# Nanobody design against the Yersiniaceae pilin FimA

A phenylalanine on the last strand of the target, the P pilus assembly protein FimA from Yersiniaceae, marks the site studied here. Around it lie other hydrophobic strand residues and a loop containing a proline. The binder was a 126-residue nanobody, numbered sequentially rather than by an antibody scheme. All structures, and all verdicts on whether binding rose, fell or held, came from computation and not from measurement.

Target: MWGSVAGRKAFELAFNQCPAGLASIGYSFAATTQVLDAANGVVAPNATSSAGGVGIQLLRGNNLPVTFGTVYLLDNYNSSAKANYRVPMQAGLFQVGNAVTAGTANTAITFTLNYK

Starting nanobody: QVQLVESGGGSVQAGGSLRLSCAASGNTFRLAGMGWFRQAPGKEREGVAALITILGSTYYADSVKGRFTVSLDNAKNTVYLQMNSLKPEDTALYYCAAATQFRLTGDGSEPIYNYWGQGTQVTVSA

A model of the two together, with the target as the first chain:
Amino acid sequence: MWGSVAGRKAFELAFNQCPAGLASIGYSFAATTQVLDAANGVVAPNATSSAGGVGIQLLRGNNLPVTFGTVYLLDNYNSSAKANYRVPMQAGLFQVGNAVTAGTANTAITFTLNYK
Amino acid sequence: QVQLVESGGGSVQAGGSLRLSCAASGNTFRLAGMGWFRQAPGKEREGVAALITILGSTYYADSVKGRFTVSLDNAKNTVYLQMNSLKPEDTALYYCAAATQFRLTGDGSEPIYNYWGQGTQVTVSA
Repeated sequence: MWGSVAGRKAFELAFNQCPAGLASIGYSFAATTQVLDAANGVVAPNATSSAGGVGIQLLRGNNLPVTFGTVYLLDNYNSSAKANYRVPMQAGLFQVGNAVTAGTANTAITFTLNYK
Repeated sequence: QVQLVESGGGSVQAGGSLRLSCAASGNTFRLAGMGWFRQAPGKEREGVAALITILGSTYYADSVKGRFTVSLDNAKNTVYLQMNSLKPEDTALYYCAAATQFRLTGDGSEPIYNYWGQGTQVTVSA
């Protein structure tokens, strides 16, 4: 990414055609790079990134940081009917040093579905 | 466990069409994505098309864009690959695969395929 603009980008997890009859539907995130700030959901950019002084922050909707390894339950899961659900998410840059240098900041996050 | 069974392969002349099916059975509610791969003799297996239901996206290899369409029948737990305008270069063993995990990146998502079918042969003659 050219330039130094930091910003949060929204995206959405779509849970389509979820079956009835489960106790719960869950999901979790695992970092593939070092966790720099566990309380704020911040991970290091990968080795091919060029930006300095930043991490990548993963947030659930309403600006709640992700805790890596935690199983979150799908809100409003209705065990009585097959239905679709949406989980709003955000990702953005998070300053982790005194100075930020322009460049790319990339990571990968492993997303896992957890049932019952 | 999930089992994947492909069908719909066969022989067709160039310019023809085939529709492949992949029926999923077993504990299928854990599936968040399904894809099609192919392997021609002497070549590495390559991704052809994918449907990533958890993120609402599709992927097609450049060589098949505009000719192939992936779709899902949720009621039957079956993914289809409609192949039109077939070329001899499309000749390959076609595999269905399914994912329960994804690697999320800034460019999108990358399924981690945990289950594989046995394959169905597609042969396109000139």

In the starting model, binder Phe29 in CDR1 lay against target Pro19 and Tyr115. Ile54 in CDR2 rested on target Phe111 and shared a main-chain hydrogen bond with target Ala14. Framework Asn74 met target Gln17, and Leu104 in CDR3 met target Ile109. All mutations were in the binder, and each variant was compared with its parent, the best design up to that point.

1. L31I + Q101R was a far poorer predicted binder than the starting design. Leu31 in CDR1 had made no lasting contact, and Gln101 in CDR3 had only grazed target Thr110. The variant could not be placed reliably, and such sparse parent contacts did not explain the loss.

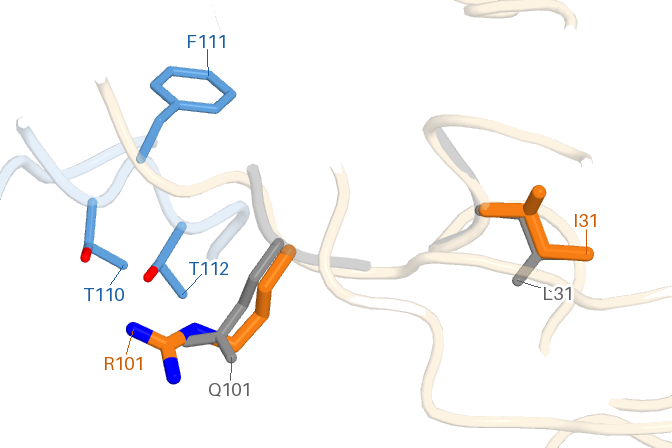
Q101R and L31I overlaid on the parent's pose near target Thr110, Phe111 and Thr112, with old side chains gray, new ones orange and target residues blue. Dashes in these pictures mark polar contacts in a single prediction; the text follows the consensus of the predictions, so the two can differ.

2. With F102P + L104I, both in CDR3, predicted affinity was much lower. Phe102 had brushed target Ile109 and Phe111, while Leu104 had rested on Ile109. No dependable pose emerged. Proline removes a backbone NH and isoleucine branches close to the main chain, so either may have hindered the loop's fit along the target strand.

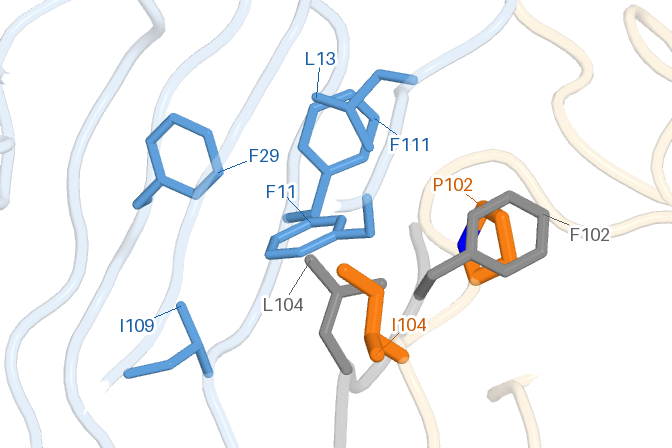
L104I and F102P overlaid on the parent's pose, with target Phe11, Leu13, Phe29, Ile109 and Phe111.

3. I54V + T105V scored below the parent. Ile54 had tied CDR2 to target Ala14 and Phe111, whereas Thr105 in CDR3 had no consistent partner. The variant's placement was uncertain. Valine, one carbon shorter than isoleucine, may have covered Phe111 less well.

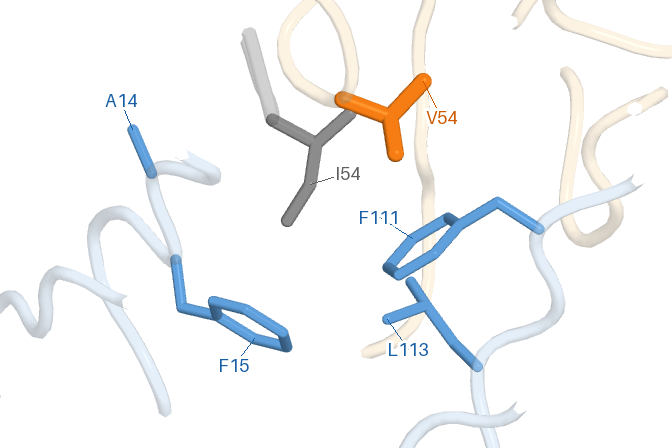
I54V overlaid on the parent's pose, with target Ala14, Phe15, Phe111 and Leu113.

4. For F29Y + T53V + Q101F, predicted binding was far weaker. Binder Phe29 had sat against target Pro19 and Tyr115. Thr53 in CDR2 had skimmed target Ala14 and Asn16, and Gln101 had skimmed Thr110. With three mutations and no reliable pose, the cause remained open.

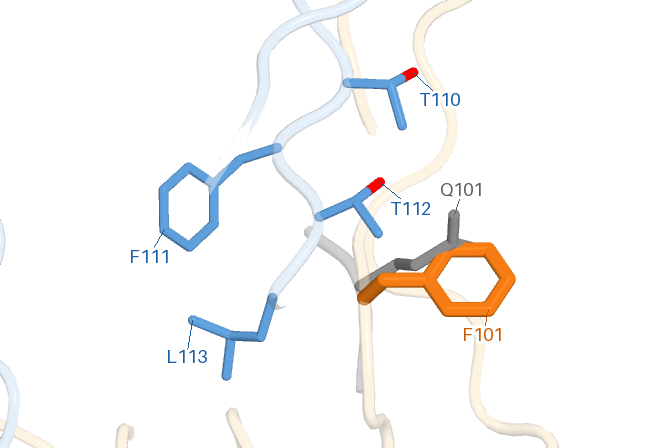
Q101F overlaid on the parent's pose, with target Thr110, Phe111, Thr112 and Leu113.

5. R30M + F102L + T105L was a better predicted binder and became the parent. The pose shifted. In CDR1, Arg30 had scarcely reached target Leu113, but Met30 lay on Tyr115. Leu102 replaced the glancing contacts of phenylalanine with packing and a main-chain hydrogen bond to target Phe111. Leu105 found target Ala108, and binder Leu104 gained target Phe29. Nonpolar side chains and backbone pairing plausibly suited this hydrophobic strand, though no mutation could be credited alone.

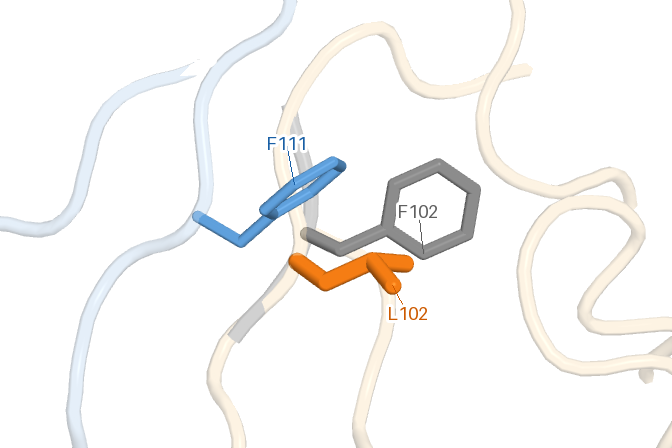
F102L beside target Phe111.

6. F29Y + L102W was predicted to destabilize the complex severely. In the parent, binder Phe29 touched target Pro19, Leu22 and Tyr115, and Leu102 paired with Phe111. The variant had no trustworthy pose. Tryptophan may have been too bulky to let the two backbones meet, although the added hydroxyl at 29 could also have contributed.

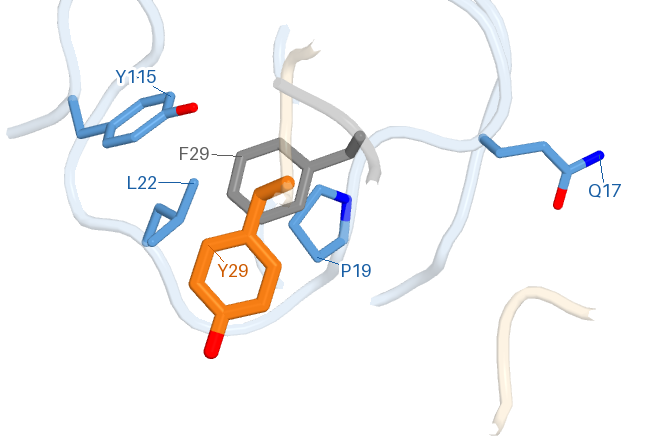
F29Y among target Gln17, Pro19, Leu22 and Tyr115.

7. Predicted affinity was higher with L55I + L102T, and both mutations were carried forward. Thr102 kept the hydrogen bond and packing with target Phe111. In CDR2, Leu55 had rested on target Phe11, whereas Ile55 only skirted Phe11, Glu12 and Leu13. Binder Leu105 left target Ala108 for Phe11 and Ile109, binder Ala32 reached Phe111, and Leu104 lost target Phe29. Threonine is compact and favors extended backbones, so it may have supported the pairing while leaving room for its neighbors.

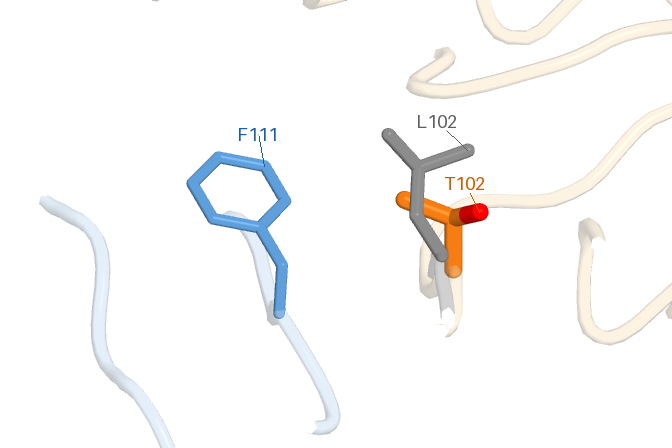
L102T beside target Phe111.

8. M30S + T102F scored far below the parent. The pose moved, and Ser30 lay on target Leu113 where Met30 had used Tyr115. Phe102 contacted target Phe11, Phe29, Ile109 and Phe111, but its main-chain bond moved from Phe111 to Ile109. Binder Gln101 gained target Ile109, and Leu104 gained target Phe11 and Ile56. Meanwhile, binder Phe29 lost Leu22, and Ile54 lost both Phe15 and its bond to Ala14. CDR3 seemed to have slipped along the strand, gaining hydrophobic contacts at the expense of the other loops.

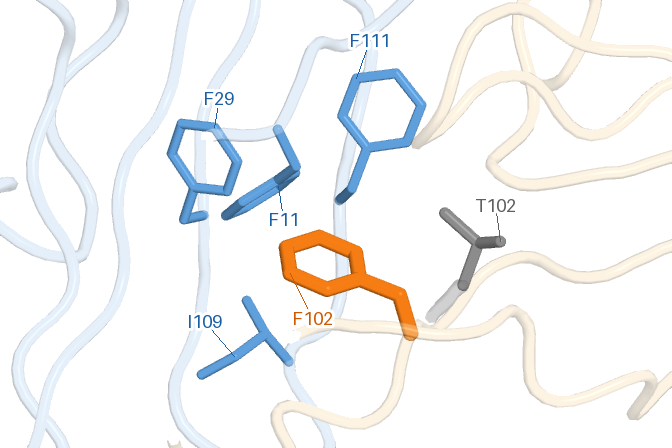
T102F with the parent overlaid on the new pose, near target Phe11, Phe29, Ile109 and Phe111.

9. F29Y + I54V + L105E made predicted binding much weaker. Tyr29 kept target Pro19, Leu22 and Tyr115 and added a backbone hydrogen bond to Tyr115. Val54 retained target Leu13, Ala14 and Phe111 but no longer reached Phe15. Glu105 abandoned target Phe11 and Ile109 for Thr107, Ala108 and a hydrogen bond to Asn46. The new polar bonds apparently did not repay the lost hydrophobic packing.

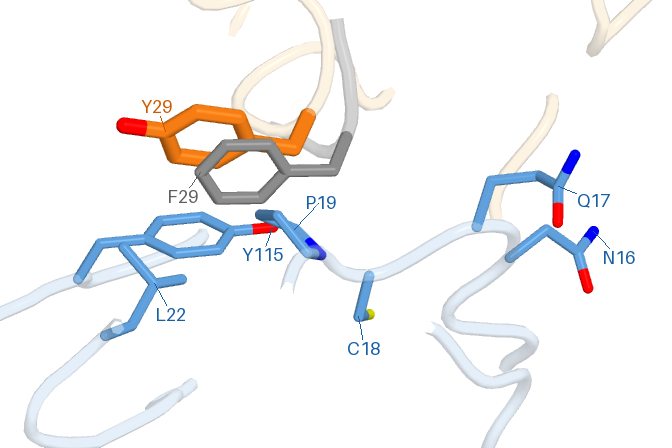
F29Y with target Asn16, Gln17, Cys18, Pro19, Leu22 and Tyr115.

10. I54T + I112H gave a much poorer predicted binder. Ile54 had nestled among target Leu13, Phe15 and Phe111 while bonding to Ala14, and binder Ile112 in CDR3 had only grazed target Thr110. No convincing pose was found. A shorter, polar residue in that nonpolar cluster was the likelier cause, though it was not tested alone.

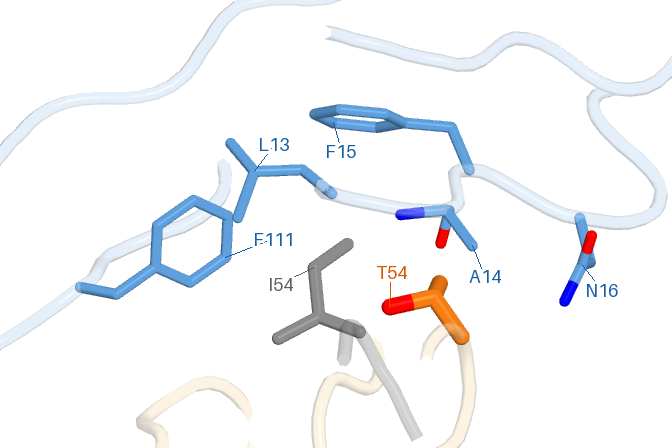
I54T overlaid on the parent's pose, with target Leu13, Ala14, Phe15, Asn16 and Phe111.

11. L31F + Y59L scored above the parent and replaced it. Phe31 lightly touched target Leu113, as leucine had, and now also Tyr115. Position 59 in CDR2 made no lasting contact with either side chain. Neighboring Met30 traded its packing on target Tyr115 for packing on Phe15 and a backbone hydrogen bond to Tyr115. The benefit may therefore have been indirect, through a resettling of CDR1.

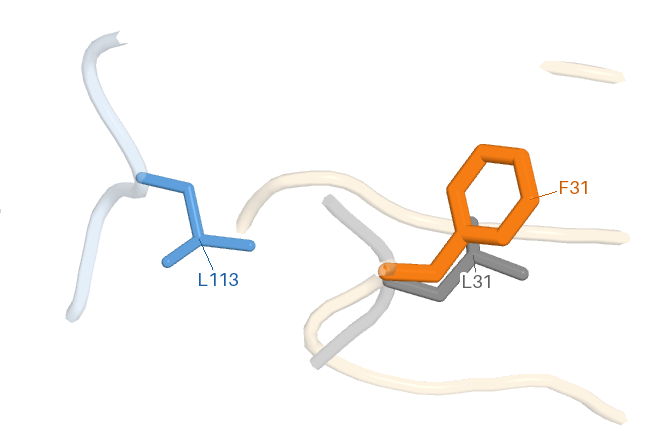
L31F near target Leu113.

12. Predicted affinity was far lower for T28F + G106A. Thr28 in CDR1 had no regular partner, and Phe28 merely brushed target Pro19. In CDR3, Gly106 had grazed target Thr107, and Ala106 grazed Asn106 as well. Binder Met30 gained target Cys18 and Tyr115, and Leu105 exchanged Phe11 for Ala108. Binder Phe29 lost target Leu22, and Arg103 lost Ala108. These peripheral mutations seemed to have unsettled better-placed neighbors, perhaps because CDR3 relied on the flexibility of glycine.

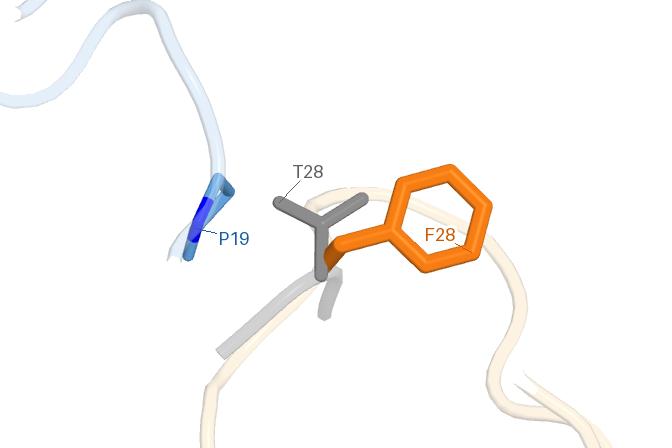
T28F near target Pro19.

13. F29I + L104Q was predicted to destabilize the complex greatly. Binder Phe29 had spanned target Pro19, Leu22 and Tyr115, while Leu104 had covered Phe111 and paired its backbone with Ile109. The model could not position the variant with confidence. Losing the ring at 29 or placing an amide against Phe111 could each have weakened a hydrophobic anchor.

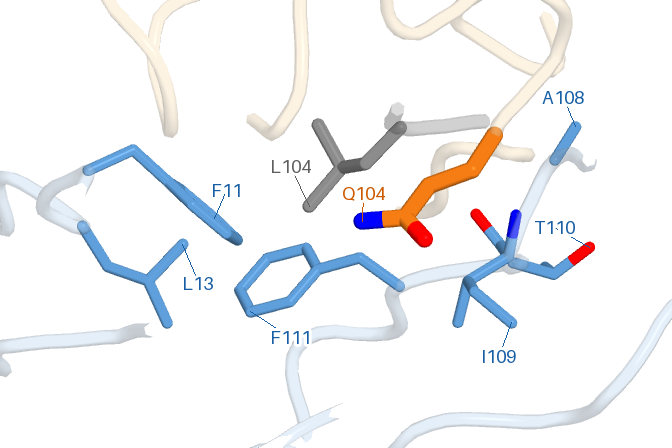
L104Q overlaid on the parent's pose, with target Phe11, Leu13, Ala108, Ile109, Thr110 and Phe111.

14. With F29M + Q101N, predicted binding was weaker. Met29 kept target Tyr115 but lost Pro19 and Leu22. Gln101 had lain across target Thr110 and Thr112 and hydrogen-bonded to the latter, whereas Asn101 kept only the packing on Thr112. Methionine probably lacked the breadth of the ring, and asparagine the reach of glutamine.

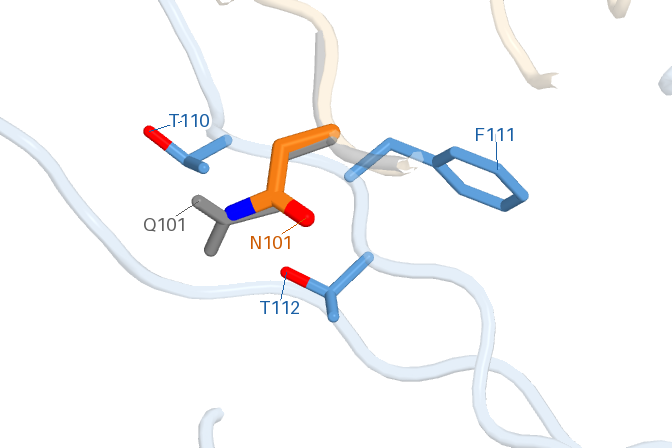
Q101N beside target Thr110, Phe111 and Thr112.

15. L104W + I112V scored far below the parent. Leu104 had engaged target Ile109 and Phe111, while binder Ile112 had been marginal at target Thr110. No reliable pose resulted. The large indole may have crowded the strand pairing, though a contribution from Val112 could not be excluded.

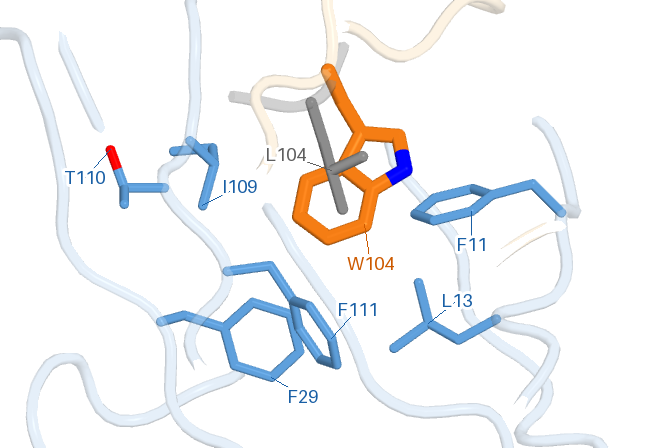
L104W overlaid on the parent's pose, with target Phe11, Leu13, Phe29, Ile109, Thr110 and Phe111.

The best design was variant 11, which carried R30M + L31F + L55I + Y59L + F102T + T105L. It was a far better predicted binder than the starting nanobody, and its interface was modelled with confidence.

Final nanobody: QVQLVESGGGSVQAGGSLRLSCAASGNTFMFAGMGWFRQAPGKEREGVAALITIIGSTLYADSVKGRFTVSLDNAKNTVYLQMNSLKPEDTALYYCAAATQTRLLGDGSEPIYNYWGQGTQVTVSA

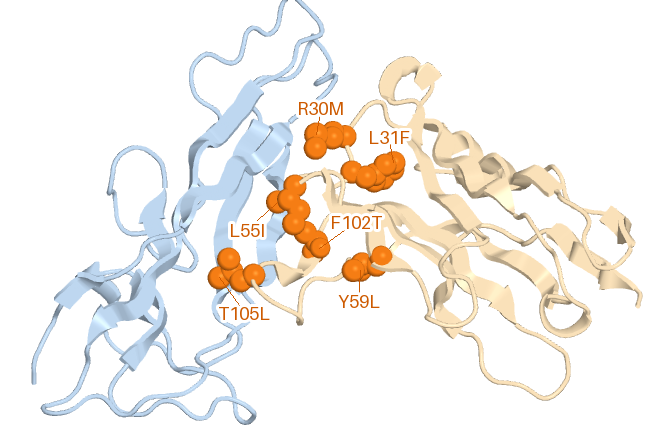
The final complex, with the target pale blue, the binder pale orange and side chains that differ from the start shown as orange spheres.

The predictions favored a binder that paired with the target's last strand and covered the hydrophobic surface around its Phe111. In CDR3, Thr100, Thr102 and Leu104 made main-chain bonds to target Leu113, Phe111 and Ile109, respectively. The preferred side chains were compact at 102, leucine at 104 and 105, and glutamine at 101, long enough to span target Thr110 and Thr112. CDR2 did best with isoleucine at 54, filling the space among target Leu13, Phe15 and Phe111 and bonding to Ala14. CDR1 did best with phenylalanine at 29, against target Pro19, Leu22 and Tyr115, and methionine at 30, against target Phe15.

The predictions disfavored variants with proline or aromatic rings at 102, shorter residues at 54, glutamate at 105, or any tested replacement at 29, 101 or 104. Because mutations always came in groups, these preferences were inferences. Extra contacts were a poor bargain in the models whenever they displaced the strand pairing or the hydrophobic anchors.